# Editing a minibinder against a hypersensitive response-inducing protein

The target is a hypersensitive response-inducing protein from Dikarya.

Target sequence: MFSSVGKIVALAAMFSSALAAQPTGGPAVMTLQIWSGPFTCPAPNSAIPTDGSAGTLLKTITIPEVTCAVANFPLDSAFTATMTTAPKTGTAGCYVQLFKEQGCGTTLTNQYHGYPFDSVVVGSGVGCGNPVAFPYGAVEIVCE

Starting binder: QEIRRVDYRARTGLRVRVLRYRDPQGRPVYEARSIRRRRGRAPQSKFETEAEADAYVAHLERNGFTPVQ

The predicted pose of the binder on its target:
């Protein structure tokens, strides 16, 4: 007459581990391309053409969120961004934040524009964007 | 104070709020925020002029965002 005493202990431990509400994944990673222009982004979700009409490819940058990268976005240039790694689960959205100065500080003089991604999954994008008021000097991805 | 607020939404449901108001010193303020961003945190976009905010809104619309009623 023997009983399987070990089965009860395993079930109790599994309930404690069932807190599946914890976020997983991240940090988000994006790849940006910057084209010299001059080029004005046309209709929604447009791609930046590679046939020379957007000028030459100046730079390709791969940036995880929470990383400030110094990069030049000339006035009238075109840029696009693609998400290559998704943010943590539960993220409502992500933005390419482009800063006037060569840093990502939110100071009184450092103007910045946050261009939203269309989703929070791999392949999400900022279709085609332009620096319209001033050239940008730095970029960061922000997810929230 | 008078606050002009327009929300823009992607087809995916992502929302961006564009705000145009005056601060306590009477200076115009133009900004864009995620709808879920807590108060007191830096905005997603800060604009120096209304023309910059208008250009940003044109960008949102070019990229499939539409005003929410």
């Amino acid at each position: 007459m023997f009983s399987s005493v070990g089965k009860i202990v395993a079930l109790a431990a599994m309930f404690s581990s069932a807190l599946a509400a914890q976020p997983t994944g991240g940090p988000a990673v994006m790849t940006l391309q910057i084209w010299s222009g001059p080029f004005t982004c046309p209709a929604p979700n447009s791609a930046i053409p590679t046939d020379g009409s957007a000028g030459t490819l100046l730079k390709t940058i791969t940036i995880p969120e929470v990383t400030c990268a110094v990069a030049n976005f000339p006035l009238d240039s075109a840029f696009t961004a693609t998400m290559t790694t998704a943010p943590k689960t539960g993220t409502a959205g992500c933005y390419v934040q482009l800063f006037k100065e060569q840093g990502c500080g939110t100071t009184l003089t450092n103007q910045y524009h946050g261009y939203p991604f269309d989703s929070v999954v791999v392949g999400s994008g900022v279709g085609c964007g332009n620096p319209v008021a001033f050239p940008y000097g730095a970029v960061e991805i922000v997810c929230e | 104070q008078e606050i002009r607020r327009v929300d823009y939404r992607a087809r995916t449901g992502l929302r961006v709020r564009v705000l145009r108001y005056r601060d306590p010193q009477g200076r115009p303020v133009y900004e864009a925020r995620s709808i879920r961003r807590r108060r007191g945190r830096a905005p997603q976009s800060k604009f120096e002029t209304e023309a910059e905010a208008d250009a940003y809104v044109a960008h949102l619309e070019r990229n499939g965002f539409t005003p929410v009623q």

Every structure and every change in binding described here is computed rather than measured.

## 1. His59→Met

What happens when His59, in the binder's helix, becomes methionine? Computed binding goes down, so the starting design remains the reference, the best so far. Histidine lies against the target's Tyr115, whereas the variant cannot be placed on the target with confidence. A flexible chain may be a poor substitute for a flat, polar ring here.

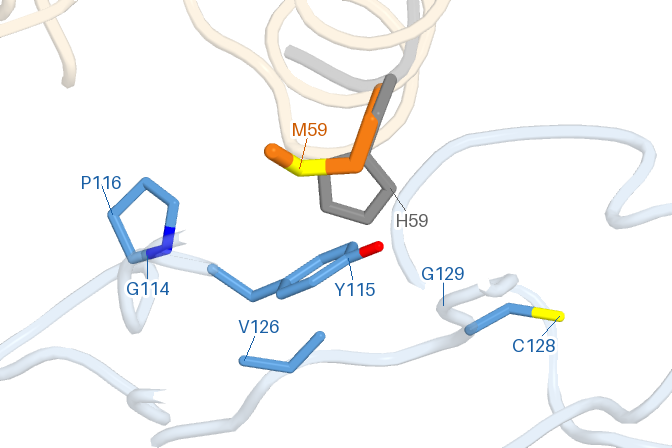
His59→Met near the target's Tyr115, with the old side chain gray, the new one orange and target residues blue. The close-ups each come from a single predicted structure, whose polar contacts are dashed; the text counts only contacts that most of the models share.

## 2. Ser34→Trp and Tyr56→Phe

How does the binder fare with Ser34→Trp in a loop and Tyr56→Phe in the helix? It ranks far lower, with no reliable pose. Ser34 fits against the target's Tyr95 and Glu144, while Tyr56 rests on Gly114 and Tyr115 and hydrogen bonds to the Gly114 backbone. Tryptophan adds bulk and phenylalanine lacks the hydroxyl, so either could be responsible.

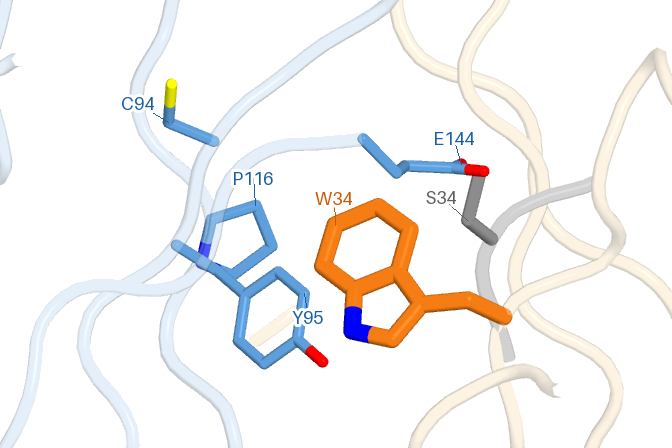
Ser34→Trp with the target's Tyr95, Pro116 and Glu144.

## 3. Asn63→His

Can histidine stand in for the binder's Asn63, near the end of the helix? The variant underperforms in silico. Asparagine hydrogen bonds to the backbone of the target's Cys128, and with histidine the binding arrangement becomes uncertain. Although the ring can also form hydrogen bonds, its size and geometry may not suit this partner.

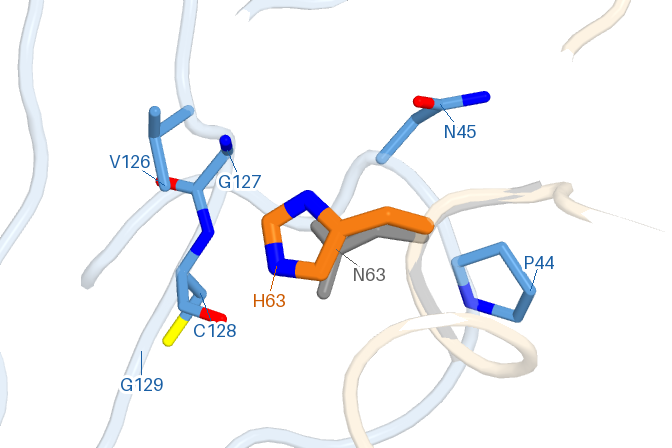
Asn63→His, laid onto the earlier design's pose, near the target's Gly127 and Cys128.

## 4. Ser34→Lys

What about Ser34→Lys, alone, in the binder's loop? The design is less likely to bind, by the model. A positive charge beside the target's Glu144 looks attractive, yet no dependable complex emerges. The spot serine occupies against Tyr95 and Glu144 may simply favor a short side chain.

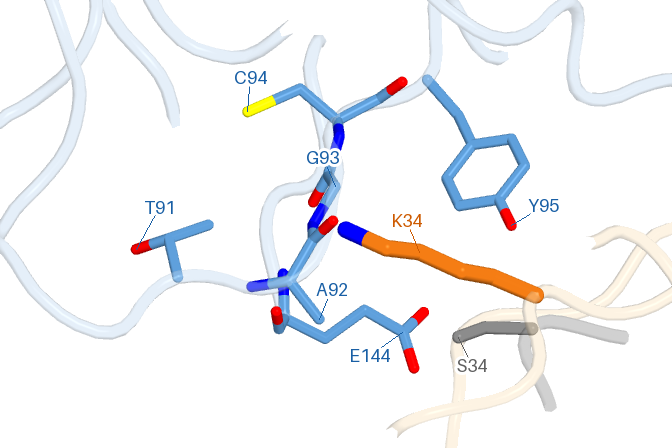
Ser34→Lys, laid onto the earlier design's pose, near the target's Tyr95 and Glu144.

## 5. Ser34→His, Glu61→Trp and Gly64→Phe

What do three rings do, with Ser34→His and Gly64→Phe in binder loops and Glu61→Trp in the helix? Computed binding falls sharply, and the pose is unresolved. Ser34 again gives way to something larger, while Glu61 and Gly64 only graze the target's Pro44 in the reference. Replacing glycine might also strain the turn after the helix, but the effects cannot be separated.

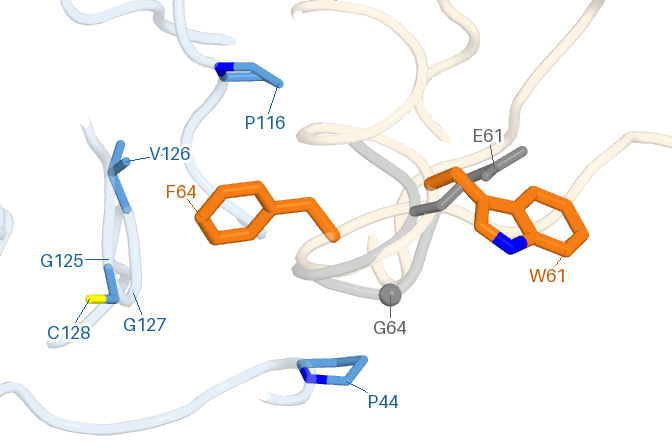
Gly64→Phe and Glu61→Trp, laid onto the earlier design's pose, near the target's Pro44 and Val126.

## 6. Asn63→Leu

Does the binder's helix take leucine in place of Asn63? The result is inferior by the score, with no trustworthy placement. Leucine is about the size of asparagine, but its side chain cannot hydrogen bond to the target's Cys128 backbone. Together with the histidine result, this suggests a preference for a compact amide.

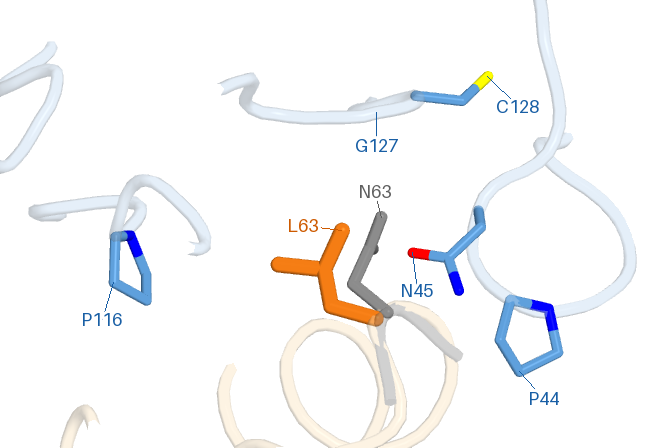
Asn63→Leu, laid onto the earlier design's pose, near the target's Asn45 and Cys128.

## 7. Glu48→Asp

What comes of shortening the binder's loop residue Glu48 to aspartate? Computed binding goes up, and this design becomes the reference. Glutamate only brushes the target's Gln111, whereas aspartate hydrogen bonds to it, perhaps because the shorter chain positions its carboxylate better. Elsewhere, the binder's Leu14 gains contact with the target's Gly93, Asp118 and Ser119, while binder Lys46 loses its bond to the target's Thr107 backbone.

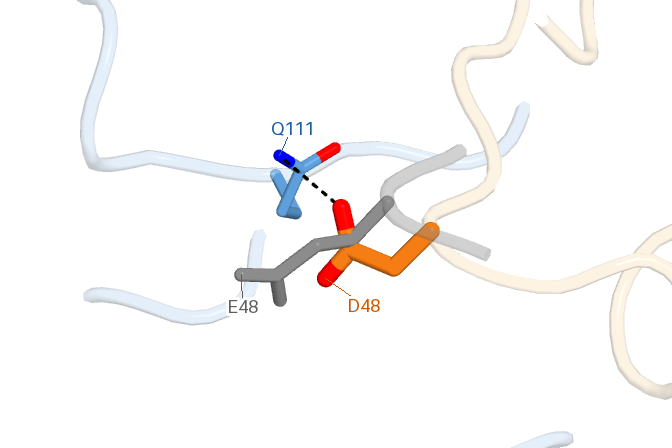
Glu48→Asp beside the target's Gln111.

## 8. Arg37→Lys

Does it matter if Arg37, in a binder loop, becomes lysine? The variant ranks lower, and its position on the target is uncertain. Arg37 forms a salt bridge with the target's Glu144 in the starting design but has no steady partner in the current reference. Since the charge is also preserved, the contacts do not explain the drop.

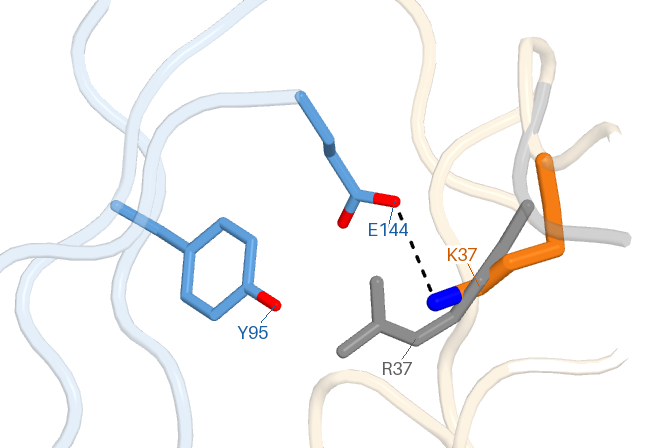
Arg37→Lys with the target's Tyr95 and Glu144.

## 9. Pro43→Gln

How does Pro43→Gln play out, just ahead of the binder's fourth strand? It underperforms badly in silico and yields no convincing pose. The proline's backbone hydrogen bonds to the target's Tyr112. Glutamine has the same backbone carbonyl, so the likelier loss is the rigidity with which proline holds it in place.

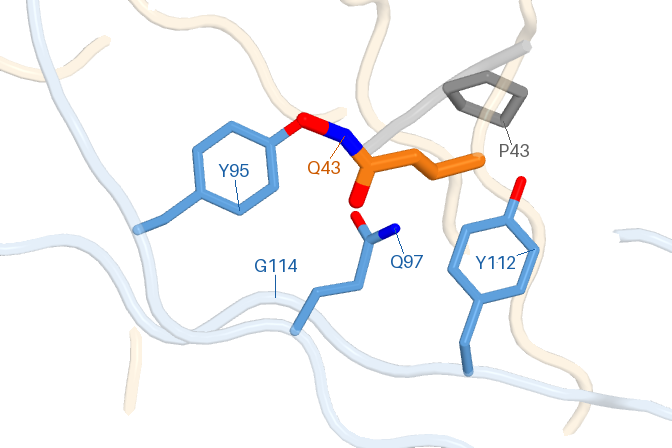
Pro43→Gln near the target's Gln97 and Tyr112.

## 10. Glu52→Met and Glu61→Lys

What follows from Glu52→Met and Glu61→Lys, both in the binder's helix? Predicted binding declines, and the complex is no longer well defined. Glu52 lies against the target's Val132 and Ala133, a nonpolar patch that might seem to suit methionine, and Glu61 hardly reaches the target's Pro44. Both edits remove a negative charge, but neither can be blamed individually.

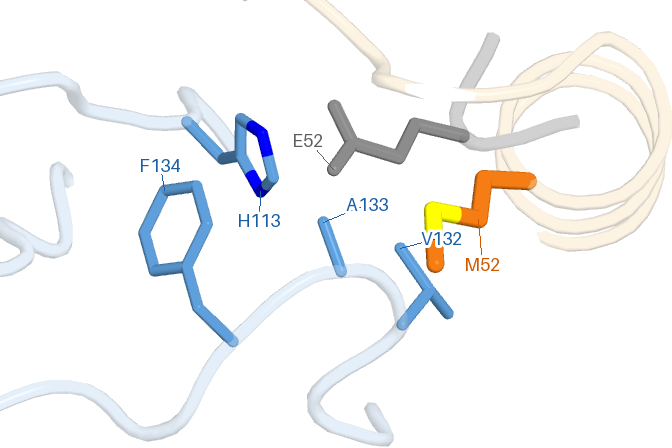
Glu52→Met near the target's His113, Val132 and Ala133.

## 11. Asp48→Asn and Glu52→Arg

And if the binder takes Asp48→Asn in the loop with Glu52→Arg in the helix? It is much less likely to bind, by the model, and has no settled pose. Asparagine neutralizes the group that bonds to the target's Gln111, while arginine puts a long, positive chain by Val132 and Ala133. This region may prefer acidic binder residues, though the pair cannot show which edit matters.

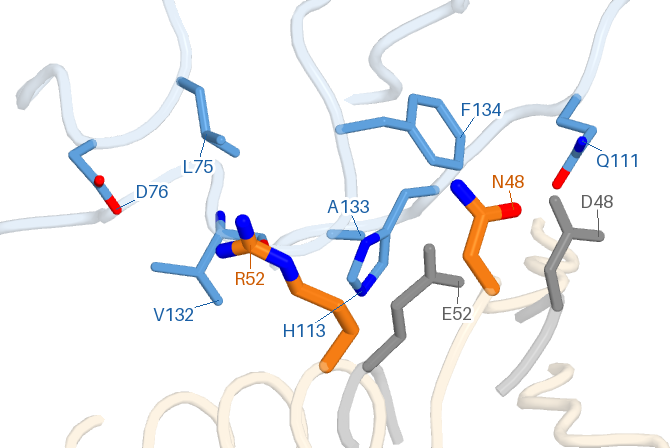
Glu52→Arg and Asp48→Asn near the target's Gln111, His113 and Val132.

## 12. Lys46→Arg

What does arginine do in place of Lys46, on the binder's fourth strand? It outperforms the reference in silico and replaces it, with Asp48 carried along. Like lysine, it leans on the target's Tyr112 and uses its backbone to bond with Tyr112 and His113. It adds hydrogen bonds to Gln111 and the Thr107 backbone, and also packs against Gln111. The broad guanidinium group plausibly reaches partners that lysine's amine misses.

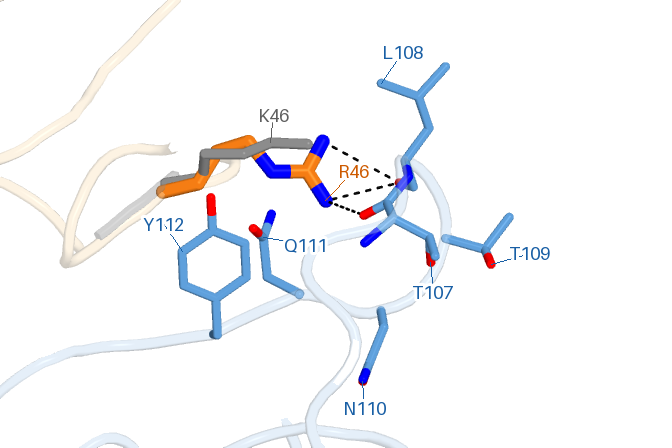
Lys46→Arg with the target's Thr107, Gln111 and Tyr112.

## 13. Gln44→Asn and Phe65→Trp

Where do Gln44→Asn, on that same binder strand, and Phe65→Trp, in the loop after the helix, leave the design? It ranks far higher and is the new reference. Asn44 keeps glutamine's contacts with the target's Tyr95, Gln97, Gly114 and Glu144, and Trp65 covers Pro116 as phenylalanine does.

The contact changes lie elsewhere. Binder Arg37 regains its salt bridge to the target's Glu144, and binder His59 bonds to the target's Val126 backbone. Meanwhile, binder Arg46 stops packing against the target's Gln111, and binder Asn63 loses a bond to the target's Gly127 backbone. A shorter amide and a broader ring may seat the binder better, but neither earns separate credit.

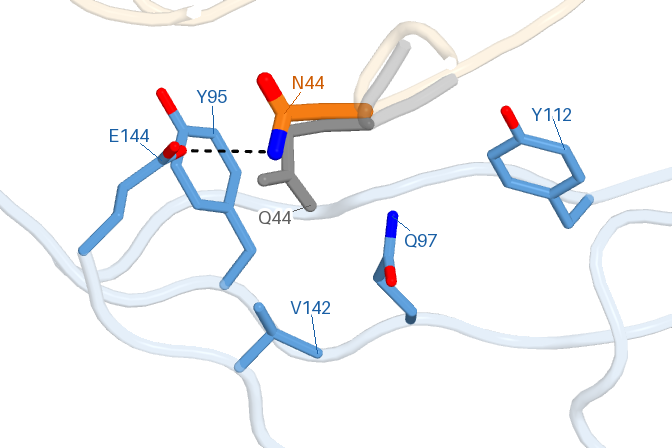
Gln44→Asn with the target's Tyr95, Gln97 and Glu144.

## 14. Ala42→Leu and Ala55→Phe

What is the effect of enlarging two binder alanines, with Ala42→Leu in a loop and Ala55→Phe in the helix? Computed binding stays about level, so neither edit is kept. Leu42 meets the target's Thr106, which alanine scarcely reaches, and Phe55 sits on Val132 just as alanine does. Binder Ser34 also gains a hydrogen bond to the target's Glu144. These sites seem to tolerate the added bulk without rewarding it.

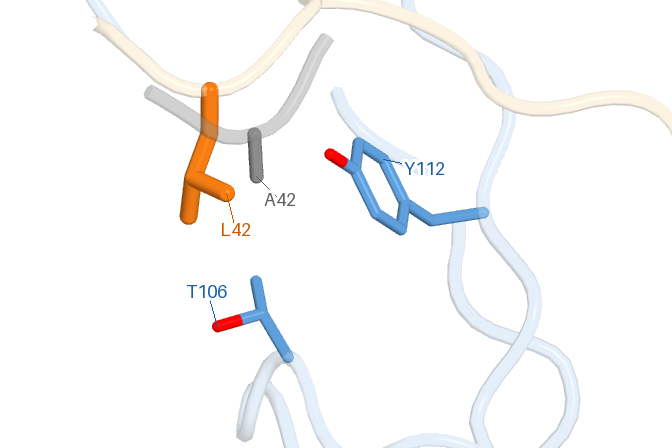
Ala42→Leu beside the target's Thr106 and Tyr112.

## 15. Arg37→Asp, Arg46→Met and Phe47→His

How does the binder respond to Arg37→Asp in the loop, plus Arg46→Met and Phe47→His on the fourth strand? The combination is superior by the score, and all three edits enter the reference. Asp37 gives up the salt bridge to the target's Glu144 and finds no steady partner. Met46 loses arginine's bonds to Thr107, Asn110, Gln111 and His113, but keeps the packing and backbone pairing with Tyr112. His47 rests on the target's His113, as phenylalanine does.

Binder Ser34 now touches and hydrogen bonds to the target's Glu144, while binder Asn44 trades its backbone bond with the target's Gly114 for a bond to Tyr95. These shifts may offset the losses, though no single edit can be credited. Arginine's extra bonds at position 46 appear dispensable in this setting.

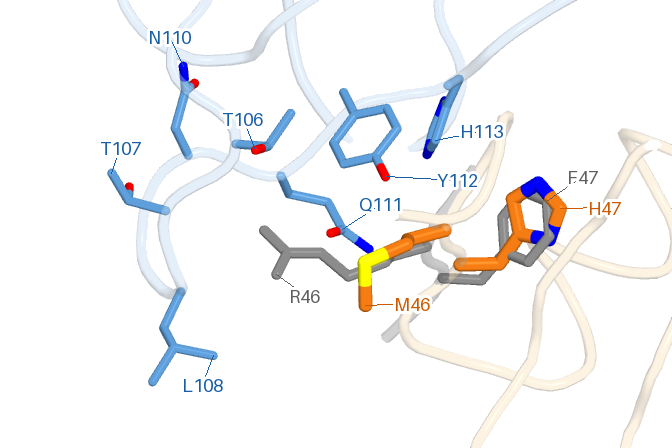
Arg46→Met and Phe47→His with the target's Gln111, Tyr112 and His113.

## 16. Ser34→Phe and Glu52→Trp

What results from Ser34→Phe in the binder's loop and Glu52→Trp in its helix? Computed binding drops steeply. Phe34 spreads over the target's Gly93, Cys94, Tyr95 and Pro116 but abandons Glu144. Trp52 still bonds to the target's His113 and now lies against it, but leaves Val132 and Ala133.

Despite some gains nearby, binder Val16 and Asn44 lose their packing and hydrogen bond, respectively, with the target's Tyr95, and binder Pro43 loses its bond to the target's Tyr112. The large rings seem to displace useful contacts.

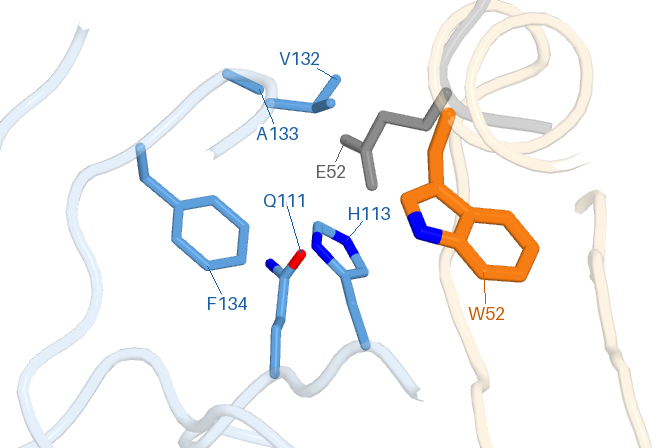
Glu52→Trp near the target's His113, Val132 and Ala133.

## 17. Glu52→Val and Arg62→Leu

How do Glu52→Val and Arg62→Leu fare in the binder's helix? The pair ranks lower, and the reference stands. Val52 keeps the target's Val132 but loses Ala133 and the hydrogen bond to His113. Leu62 touches the target's Cys41, Pro42 and Ala43, without arginine's bonds to the Asn45 and Cys128 backbones. The binder's Ser34, His47 and Asn63 also lose contacts. Nonpolar packing apparently fails to replace the polar links, though either edit could dominate.

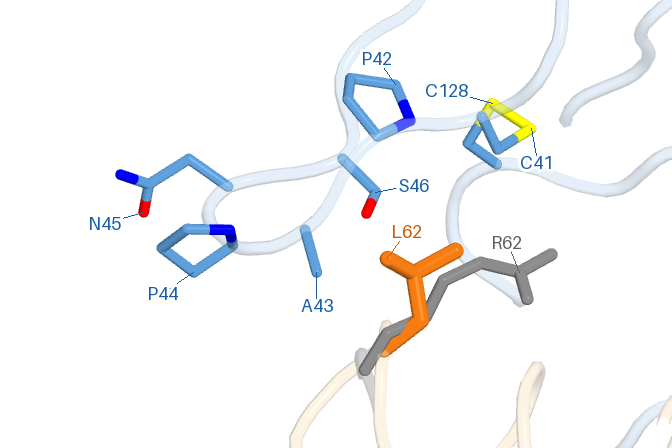
Arg62→Leu with the target's Cys41, Ala43, Asn45 and Cys128.

## What this target wants from a binder

The best design comes from trial 15 and carries Arg37→Asp, Gln44→Asn, Lys46→Met, Phe47→His, Glu48→Asp and Phe65→Trp. It ranks far above the start, with a confidently predicted interface.

Final binder: QEIRRVDYRARTGLRVRVLRYRDPQGRPVYEARSIRDRRGRAPNSMHDTEAEADAYVAHLERNGWTPVQ

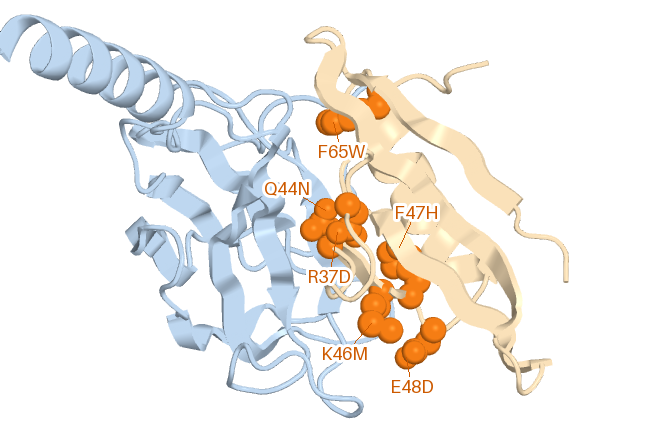
The whole final complex, with the target pale blue, the binder pale orange and side chains that differ from the start as orange spheres.

The predictions favor a binder strand running along the target's Gln111 to Gly114, entered through a rigid Pro43. They favor a small amide at binder position 44 by the target's Tyr95, a long side chain such as methionine or arginine at 46 on Tyr112, a ring at 47 on His113, and a short acid at 48 for Gln111.

On the helix, the favored design keeps Glu52 by the target's His113 and Val132, the polar rings of Tyr56 and His59 on Tyr115, and the hydrogen bonding side chains of Arg62 and Asn63 near Cys128 and Asn45. Nonpolar Val16, Leu60 and Trp65 of the binder cover the target's Pro116. The target's Glu144 is met by a small, polar Ser34 and a salt bridge from Arg41.

The predictions argue against enlarging binder Ser34, loosening Pro43, or trading His59 or Asn63 for nonpolar chains. Every variant replacing Glu52 also ranks lower, although each carries another edit. Overall, the model favors a close fit with well placed polar groups over added hydrophobic bulk.